# Reading side-chain swaps in a nanobody against ribosomal protein uL18

The target is uL18, a protein of the large ribosomal subunit, from Candidatus Pacearchaeota.

Target sequence: MINVPKRRRREGKTDYKHRKRMLKGEKARVLFKKTNKRIIGQYVISKESQDYVIITANSGELLAMGWPKEWEGSLKSLPAAYLTGLLLGKKIKDNDKTNNEGVLDLGLYRNVKKSRIYAYAKGIIDAGIKMPVNEKMFPDKERIEGMHMKKDVKEVIEKITKKLGAKK

The site spans strand residues around Ile54 to Asn58, helical surfaces around Glu61 and Lys90 to Asp94, and the loop from Asn95 to Lys97.

Starting nanobody sequence: DVQLVESGGGLVQAGGSLRLSCAASGFTFRDYSMYWGRQAPGKGREWVSGILRKSNFPYYADSVKGRFTISRDNAKNTLYLQMNNLKPEDTALYYCARDGYGTPDGVYWGQGTQVTVSS

Folding the sequences together gives this model.
Amino acid sequence: MINVPKRRRREGKTDYKHRKRMLKGEKARVLFKKTNKRIIGQYVISKESQDYVIITANSGELLAMGWPKEWEGSLKSLPAAYLTGLLLGKKIKDNDKTNNEGVLDLGLYRNVKKSRIYAYAKGIIDAGIKMPVNEKMFPDKERIEGMHMKKDVKEVIEKITKKLGAKK
Amino acid sequence: DVQLVESGGGLVQAGGSLRLSCAASGFTFRDYSMYWGRQAPGKGREWVSGILRKSNFPYYADSVKGRFTISRDNAKNTLYLQMNNLKPEDTALYYCARDGYGTPDGVYWGQGTQVTVSS
């Protein structure tokens, strides 16, 4: 059976690849950002070719949840990334317009295994958000929980994790 | 288009109370989590309290737990901070904030209202 003749505009605009790209653009994206002092997670929707940030979690918020003020310099650490993801996930679950789902978007960051981005992603998933991520990319549980750090860091992480209501 | 206007600050004696208000416009207020932050003289801005949009789950900095209460009135597009048993260390410029904005912090901050607690 001969395919329909290729007219560049007509066929390219209606094929399954074009529709697939449009459907991909309908899913909310989960972004990771680092500043000089903080980790910022964002939940972004696209409408009519414009992006709208509708939910944010800032690692500075952890200071209001039991992160010690004297550890403010560690608000970009692996545990802080995980907890920021957990906080974002809780906010996503609280928002009935999200369907509790999203797609991780690395933006300009390299796709590095065991990185802070994947600690953050793990936190979002642990909050109960459906987000496809290869499990091999996550940092080891021990590193996320700060087991190689001072004892009181682990206790702080556990306290904040319970406060945010994480399942795991 | 987004506007957040804080009010209700002022001078109060230690042990006293104030109620801060934040009038919101330019967006659908009930669709966003809201926050209070503060900035004491010579210090960076810090998060004080937050409240989620649907569950109204509140959280508070340890330094204000039990003394401050965050609330919102979606019909009036207004966020509140009831501050009881005020202490001199609560002296700061208090800001309200809306979640989900394209700023470096990820939120839109209002102009602030000054709270001064005298001993």

Numbering is sequential along each chain, with no antibody scheme. All structures are computer models, and every effect on binding is predicted from them rather than measured. Each variant is compared with the parent sequence, the best design so far.

## 1. R53Y/S55H

In the binder's CDR2 loop, Arg53 and Ser55 both hydrogen-bond to target Asp94, and Arg53 also forms a salt bridge with target Asp96. The variant ranks far lower, with no reliable placement on the target. Two rings may crowd this turn, though neither swap is tested alone.

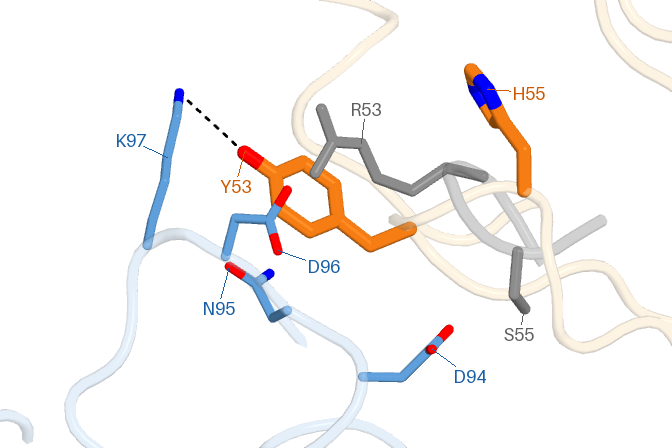
R53Y/S55H beside target Asp94 to Lys97, with old side chains gray, new ones orange and target residues blue. These views use one predicted model apiece and draw its polar contacts as dashes; the text goes by what most predictions agree on, which may be fewer bonds.

## 2. R53N/N56G

Arg53, which touches target Asp94, Asn95 and Asp96, changes alongside Asn56, which has no stable contact. Computed binding goes up. Asn53 keeps only the backbone hydrogen bond to target Asp94, which Gly56 grazes. The lost salt bridge appears dispensable, and glycine may ease the turn. Both swaps carry forward.

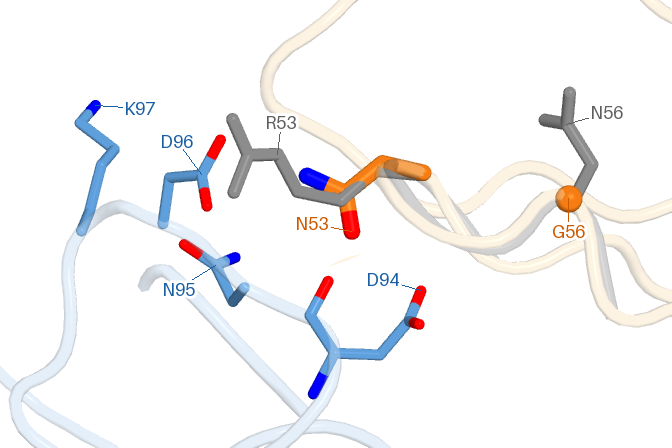
R53N/N56G near target Asp94 to Lys97.

## 3. Y32W/G102D

Tyr32 in CDR1 rests against target Ile54, while Gly102 in CDR3 has no regular partner. The modelled interface improves, and both swaps are kept.

Trp32 still meets target Ile54, and Asp102 makes no lasting contact. Binder Asp99, Gly100 and Tyr101 gain contacts with target Ile54, Gln42 and Val44, respectively. Either swap might help CDR3 settle.

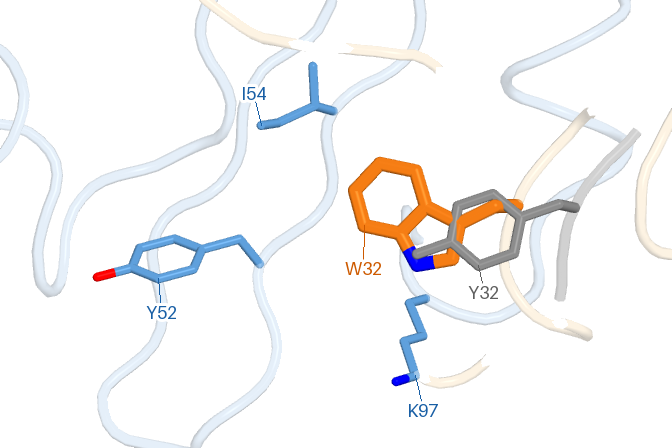
Y32W with target Tyr52, Ile54 and Lys97.

## 4. W32Y/N53A

Trp32 lies against target Ile54, and the Asn53 backbone bonds to target Asp94. The predicted effect is neutral, so the parent sequence stays. Tyr32 and Ala53 preserve both contacts, suggesting that neither larger side chain is essential. CDR3 loses its recent gains, although the Tyr101 backbone takes over the bond to target Gln42.

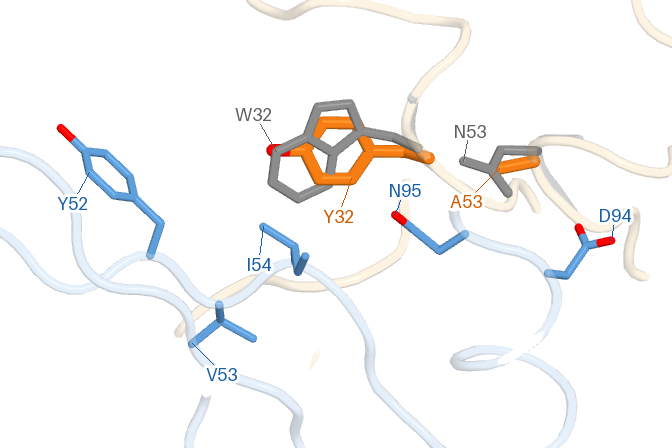
W32Y/N53A with target Ile54, Asp94 and Asn95.

## 5. N53P/K54G

Asn53 and Lys54 both bond to target Asp94 through their backbones, and Lys54 forms a salt bridge with target Asp96. Computed binding goes down sharply, and no convincing complex emerges. Proline lacks an amide hydrogen and restricts the backbone, so it may disrupt this turn, particularly beside a flexible glycine.

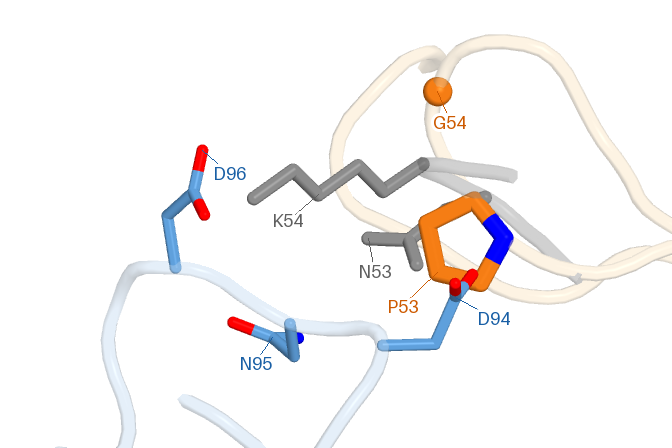
N53P/K54G overlaid on the parent's pose, near target Asp94 to Asp96.

## 6. N53A/K54G

The same binder residues, facing target Asp94 and Asp96, now become alanine and glycine. The ranking is essentially unchanged, and the parent sequence is retained.

Both new residues only brush target Asp94, and binder Asp31 loses its bond to target Asn95. The contacts do not explain why this costs so little. Since the previous variant differs only at position 53, its decline points to proline.

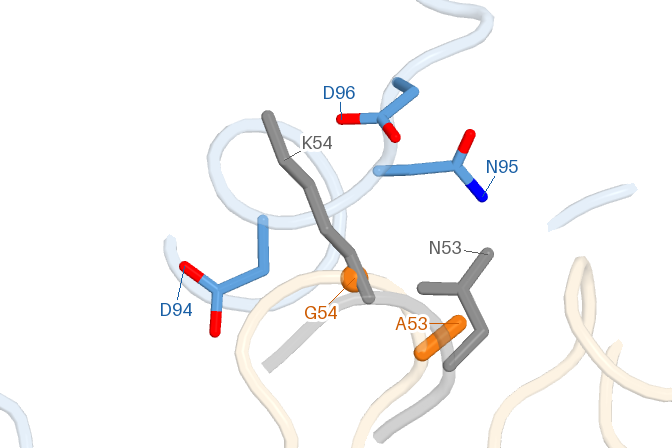
N53A/K54G beside target Asp94 to Asp96.

## 7. Y101L/D105I

In CDR3, Tyr101 nestles against target Leu31, Val44 and Ile54, while the Asp105 backbone bonds to target Asn58. This pair is expected to hurt considerably. The binder's position becomes uncertain, perhaps because leucine cannot reproduce the ring's fit or because branched isoleucine distorts the loop.

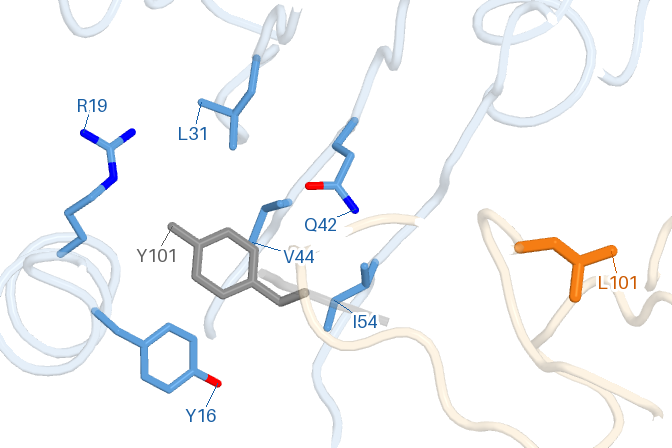
Y101L overlaid on the parent's pose, near target Leu31, Val44 and Ile54.

## 8. W32Y/K54G

Trp32 contacts target Ile54, and Lys54 engages target Asp94 and Asp96. The modelled interface deteriorates markedly.

Tyr32 keeps its contact, but Gly54 hardly reaches target Asp94 and the binder shifts. Its Asn53 changes hydrogen bonds, while Trp47 and Leu52 lose contact with target Asn58 and Asp94, respectively. Each swap is tolerated earlier alongside Ala53, so the cost of Gly54 may depend on its neighbour.

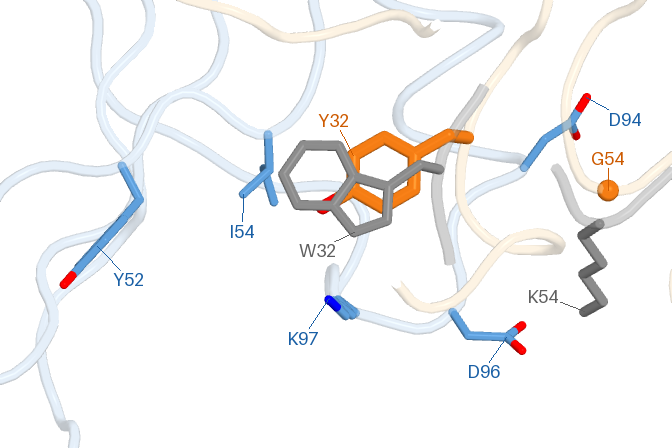
W32Y/K54G with target Ile54, Asp94 and Asp96.

## 9. S55H/D102L

Ser55 holds target Asp94 through both backbone and hydroxyl, whereas Asp102 has no steady partner. The predicted effect is strongly negative, leaving no dependable pose. Histidine may be too bulky to replace serine beside the carboxylate, although leucine could also contribute.

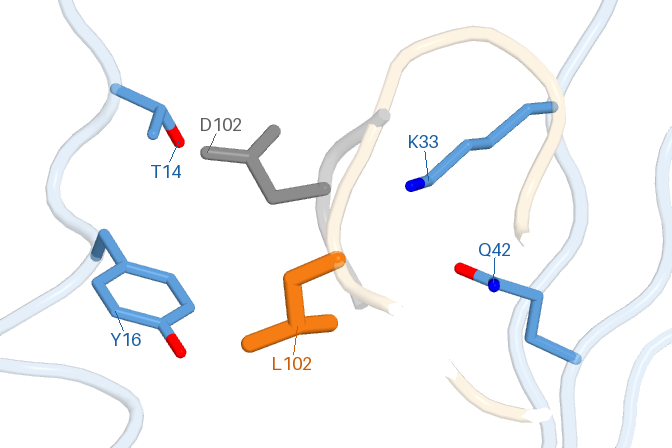
D102L overlaid on the parent's pose, near target Tyr16, Lys33 and Gln42.

## 10. Y59F/D99E

Tyr59 hydrogen-bonds to target Glu61 and leans on target Ala64 and Met65. Asp99 lies along target Ile54 to Thr56, bonding to the latter's backbone. The variant ranks much lower and cannot be placed confidently. Even conservative swaps can upset hydrogen bonds: phenylalanine lacks the hydroxyl, and glutamate may overreach. Either could be responsible.

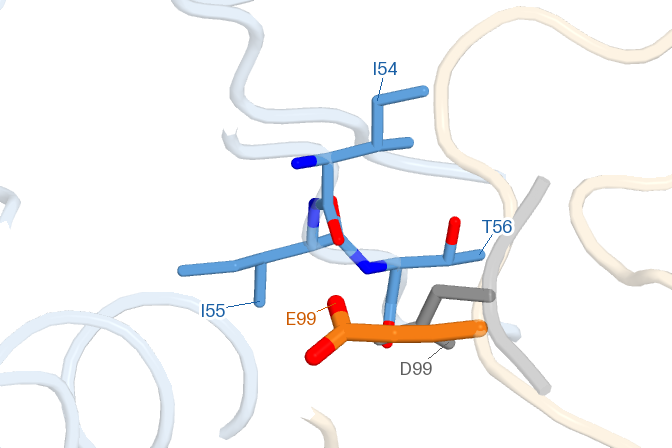
D99E overlaid on the parent's pose, along target Ile54 to Thr56.

## 11. S55N/D102L

Ser55, bonded to target Asp94, now becomes asparagine, and the unpartnered Asp102 again becomes leucine. Computed binding drops steeply, with no trustworthy arrangement of the chains. Position 55 may need serine's small size, but D102L is shared with variant 9 and could explain both results.

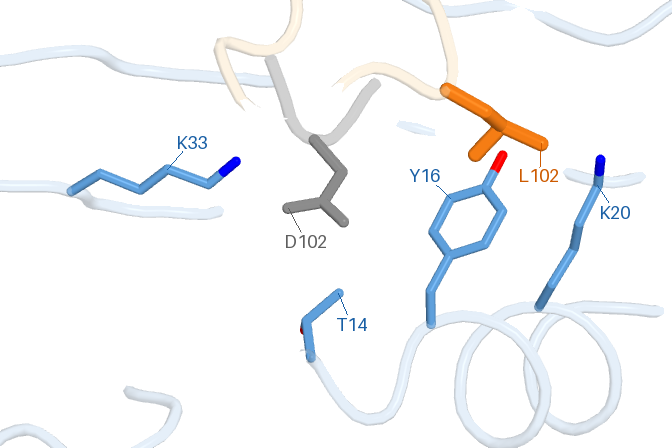
D102L overlaid on the parent's pose, near target Tyr16, Lys20 and Lys33.

## 12. L52T/Y59R

Leu52 sits against target Lys90, Lys91 and Asp94, while Tyr59 covers target Glu61, Ala64 and Met65. The swaps are expected to hurt greatly, and the complex is poorly defined. Threonine may cover too little of the lysines' hydrocarbon stems, and arginine may suit the nonpolar patch less well than a ring.

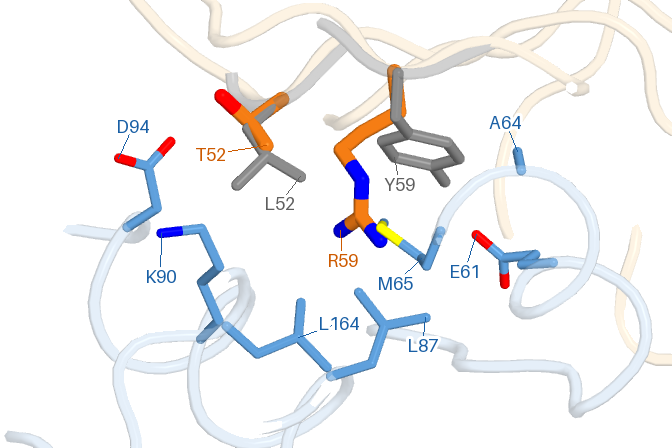
L52T/Y59R overlaid on the parent's pose, near target Glu61, Met65, Lys90 and Asp94.

## 13. Y59F/G100L

The Tyr59 hydroxyl bonds to target Glu61, and the Gly100 backbone to target Gln42. This variant ranks far below the parent sequence and has no clear docking geometry. Leucine may strain CDR3. Both variants containing Y59F fare poorly, which suggests a role for the hydroxyl without isolating it.

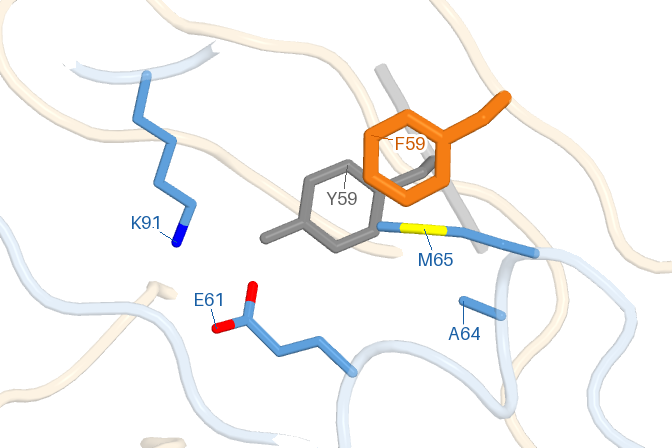
Y59F with target Glu61, Ala64 and Met65.

## 14. W32Y/P58T

Trp32 packs against target Ile54, while Pro58 in CDR2 makes no persistent contact. The predicted effect is positive, and both swaps enter the parent sequence.

Tyr32 only skims target Ile54, binder Asp99 loses its contact there, and Thr58 gains no partner. These contacts do not explain the gain, though replacing proline may relax CDR2.

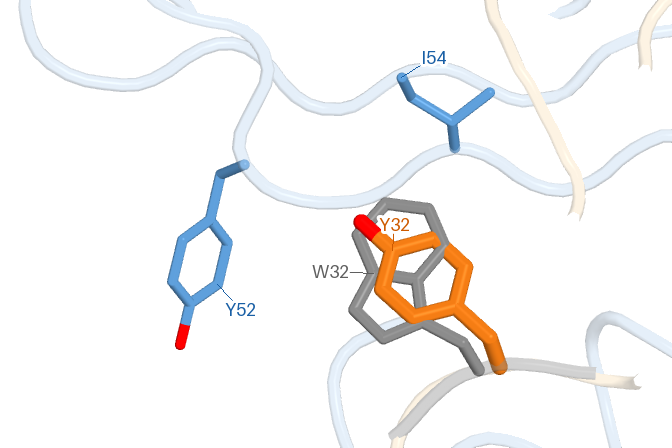
W32Y beside target Tyr52 and Ile54.

## 15. Y101W/D105Q

In this parent sequence, Tyr101 only grazes target Gln42, and the Asp105 backbone bonds to target Asn58. Computed binding goes down, so neither swap is kept.

Trp101 lightly touches target Gln42, Val53 and Thr56, Gln105 retains the backbone bond, and binder Asp102 gains a salt bridge with target Lys33. A poorly seated ring or the lost charge may outweigh these additions.

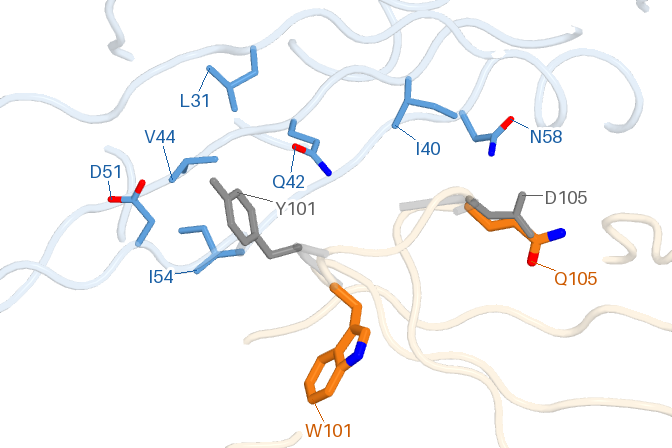
Y101W/D105Q with target Gln42, Ile54 and Asn58.

## What this target wants from a binder

Variant 14 is the best overall and ranks far higher than the start. It carries R53N/N56G/P58T/G102D, with position 32 back at tyrosine.

Final sequence: DVQLVESGGGLVQAGGSLRLSCAASGFTFRDYSMYWGRQAPGKGREWVSGILNKSGFTYYADSVKGRFTISRDNAKNTLYLQMNNLKPEDTALYYCARDGYDTPDGVYWGQGTQVTVSS

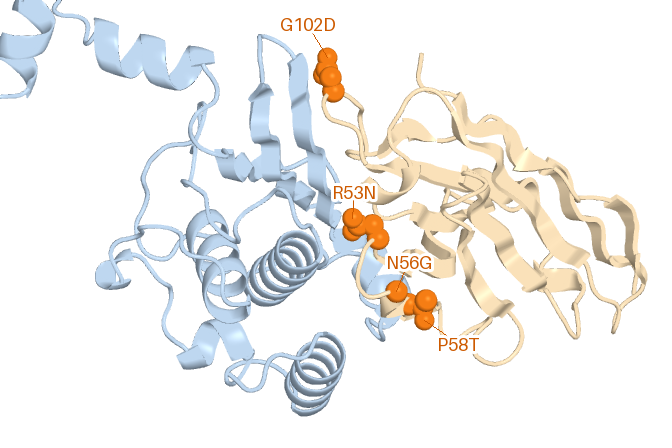
The final complex, with the target pale blue, the binder pale orange and side chains that differ from the start as orange spheres.

The predictions favor a CDR2 turn that holds target Asp94 through the backbones of binder residues 53 to 55 and the small hydroxyl of Ser55. Asparagine or alanine suits position 53. Nearby, binder Lys54 and Asp31 complement the charges of target Asp96 and Lys97.

On the helices, the best model uses hydrophobic and aromatic side chains: binder Tyr35, Leu52 and Phe57 around target Lys90 and Lys91, and Trp47 and Tyr59 around target Glu61. On the strand, binder Asp99 and the backbones of Asp105 and Gly106 engage target Thr56 and Asn58. Position 32 accepts tyrosine or tryptophan.

The predictions disfavor proline at binder position 53 and, in some contexts, glycine at 54. Paired swaps also argue for caution in enlarging Ser55 or Gly100, or replacing Leu52, Tyr59, Asp99, Tyr101, Asp102 or Asp105. The favored designs preserve the central hydrogen bonds and vary the loop residues around them.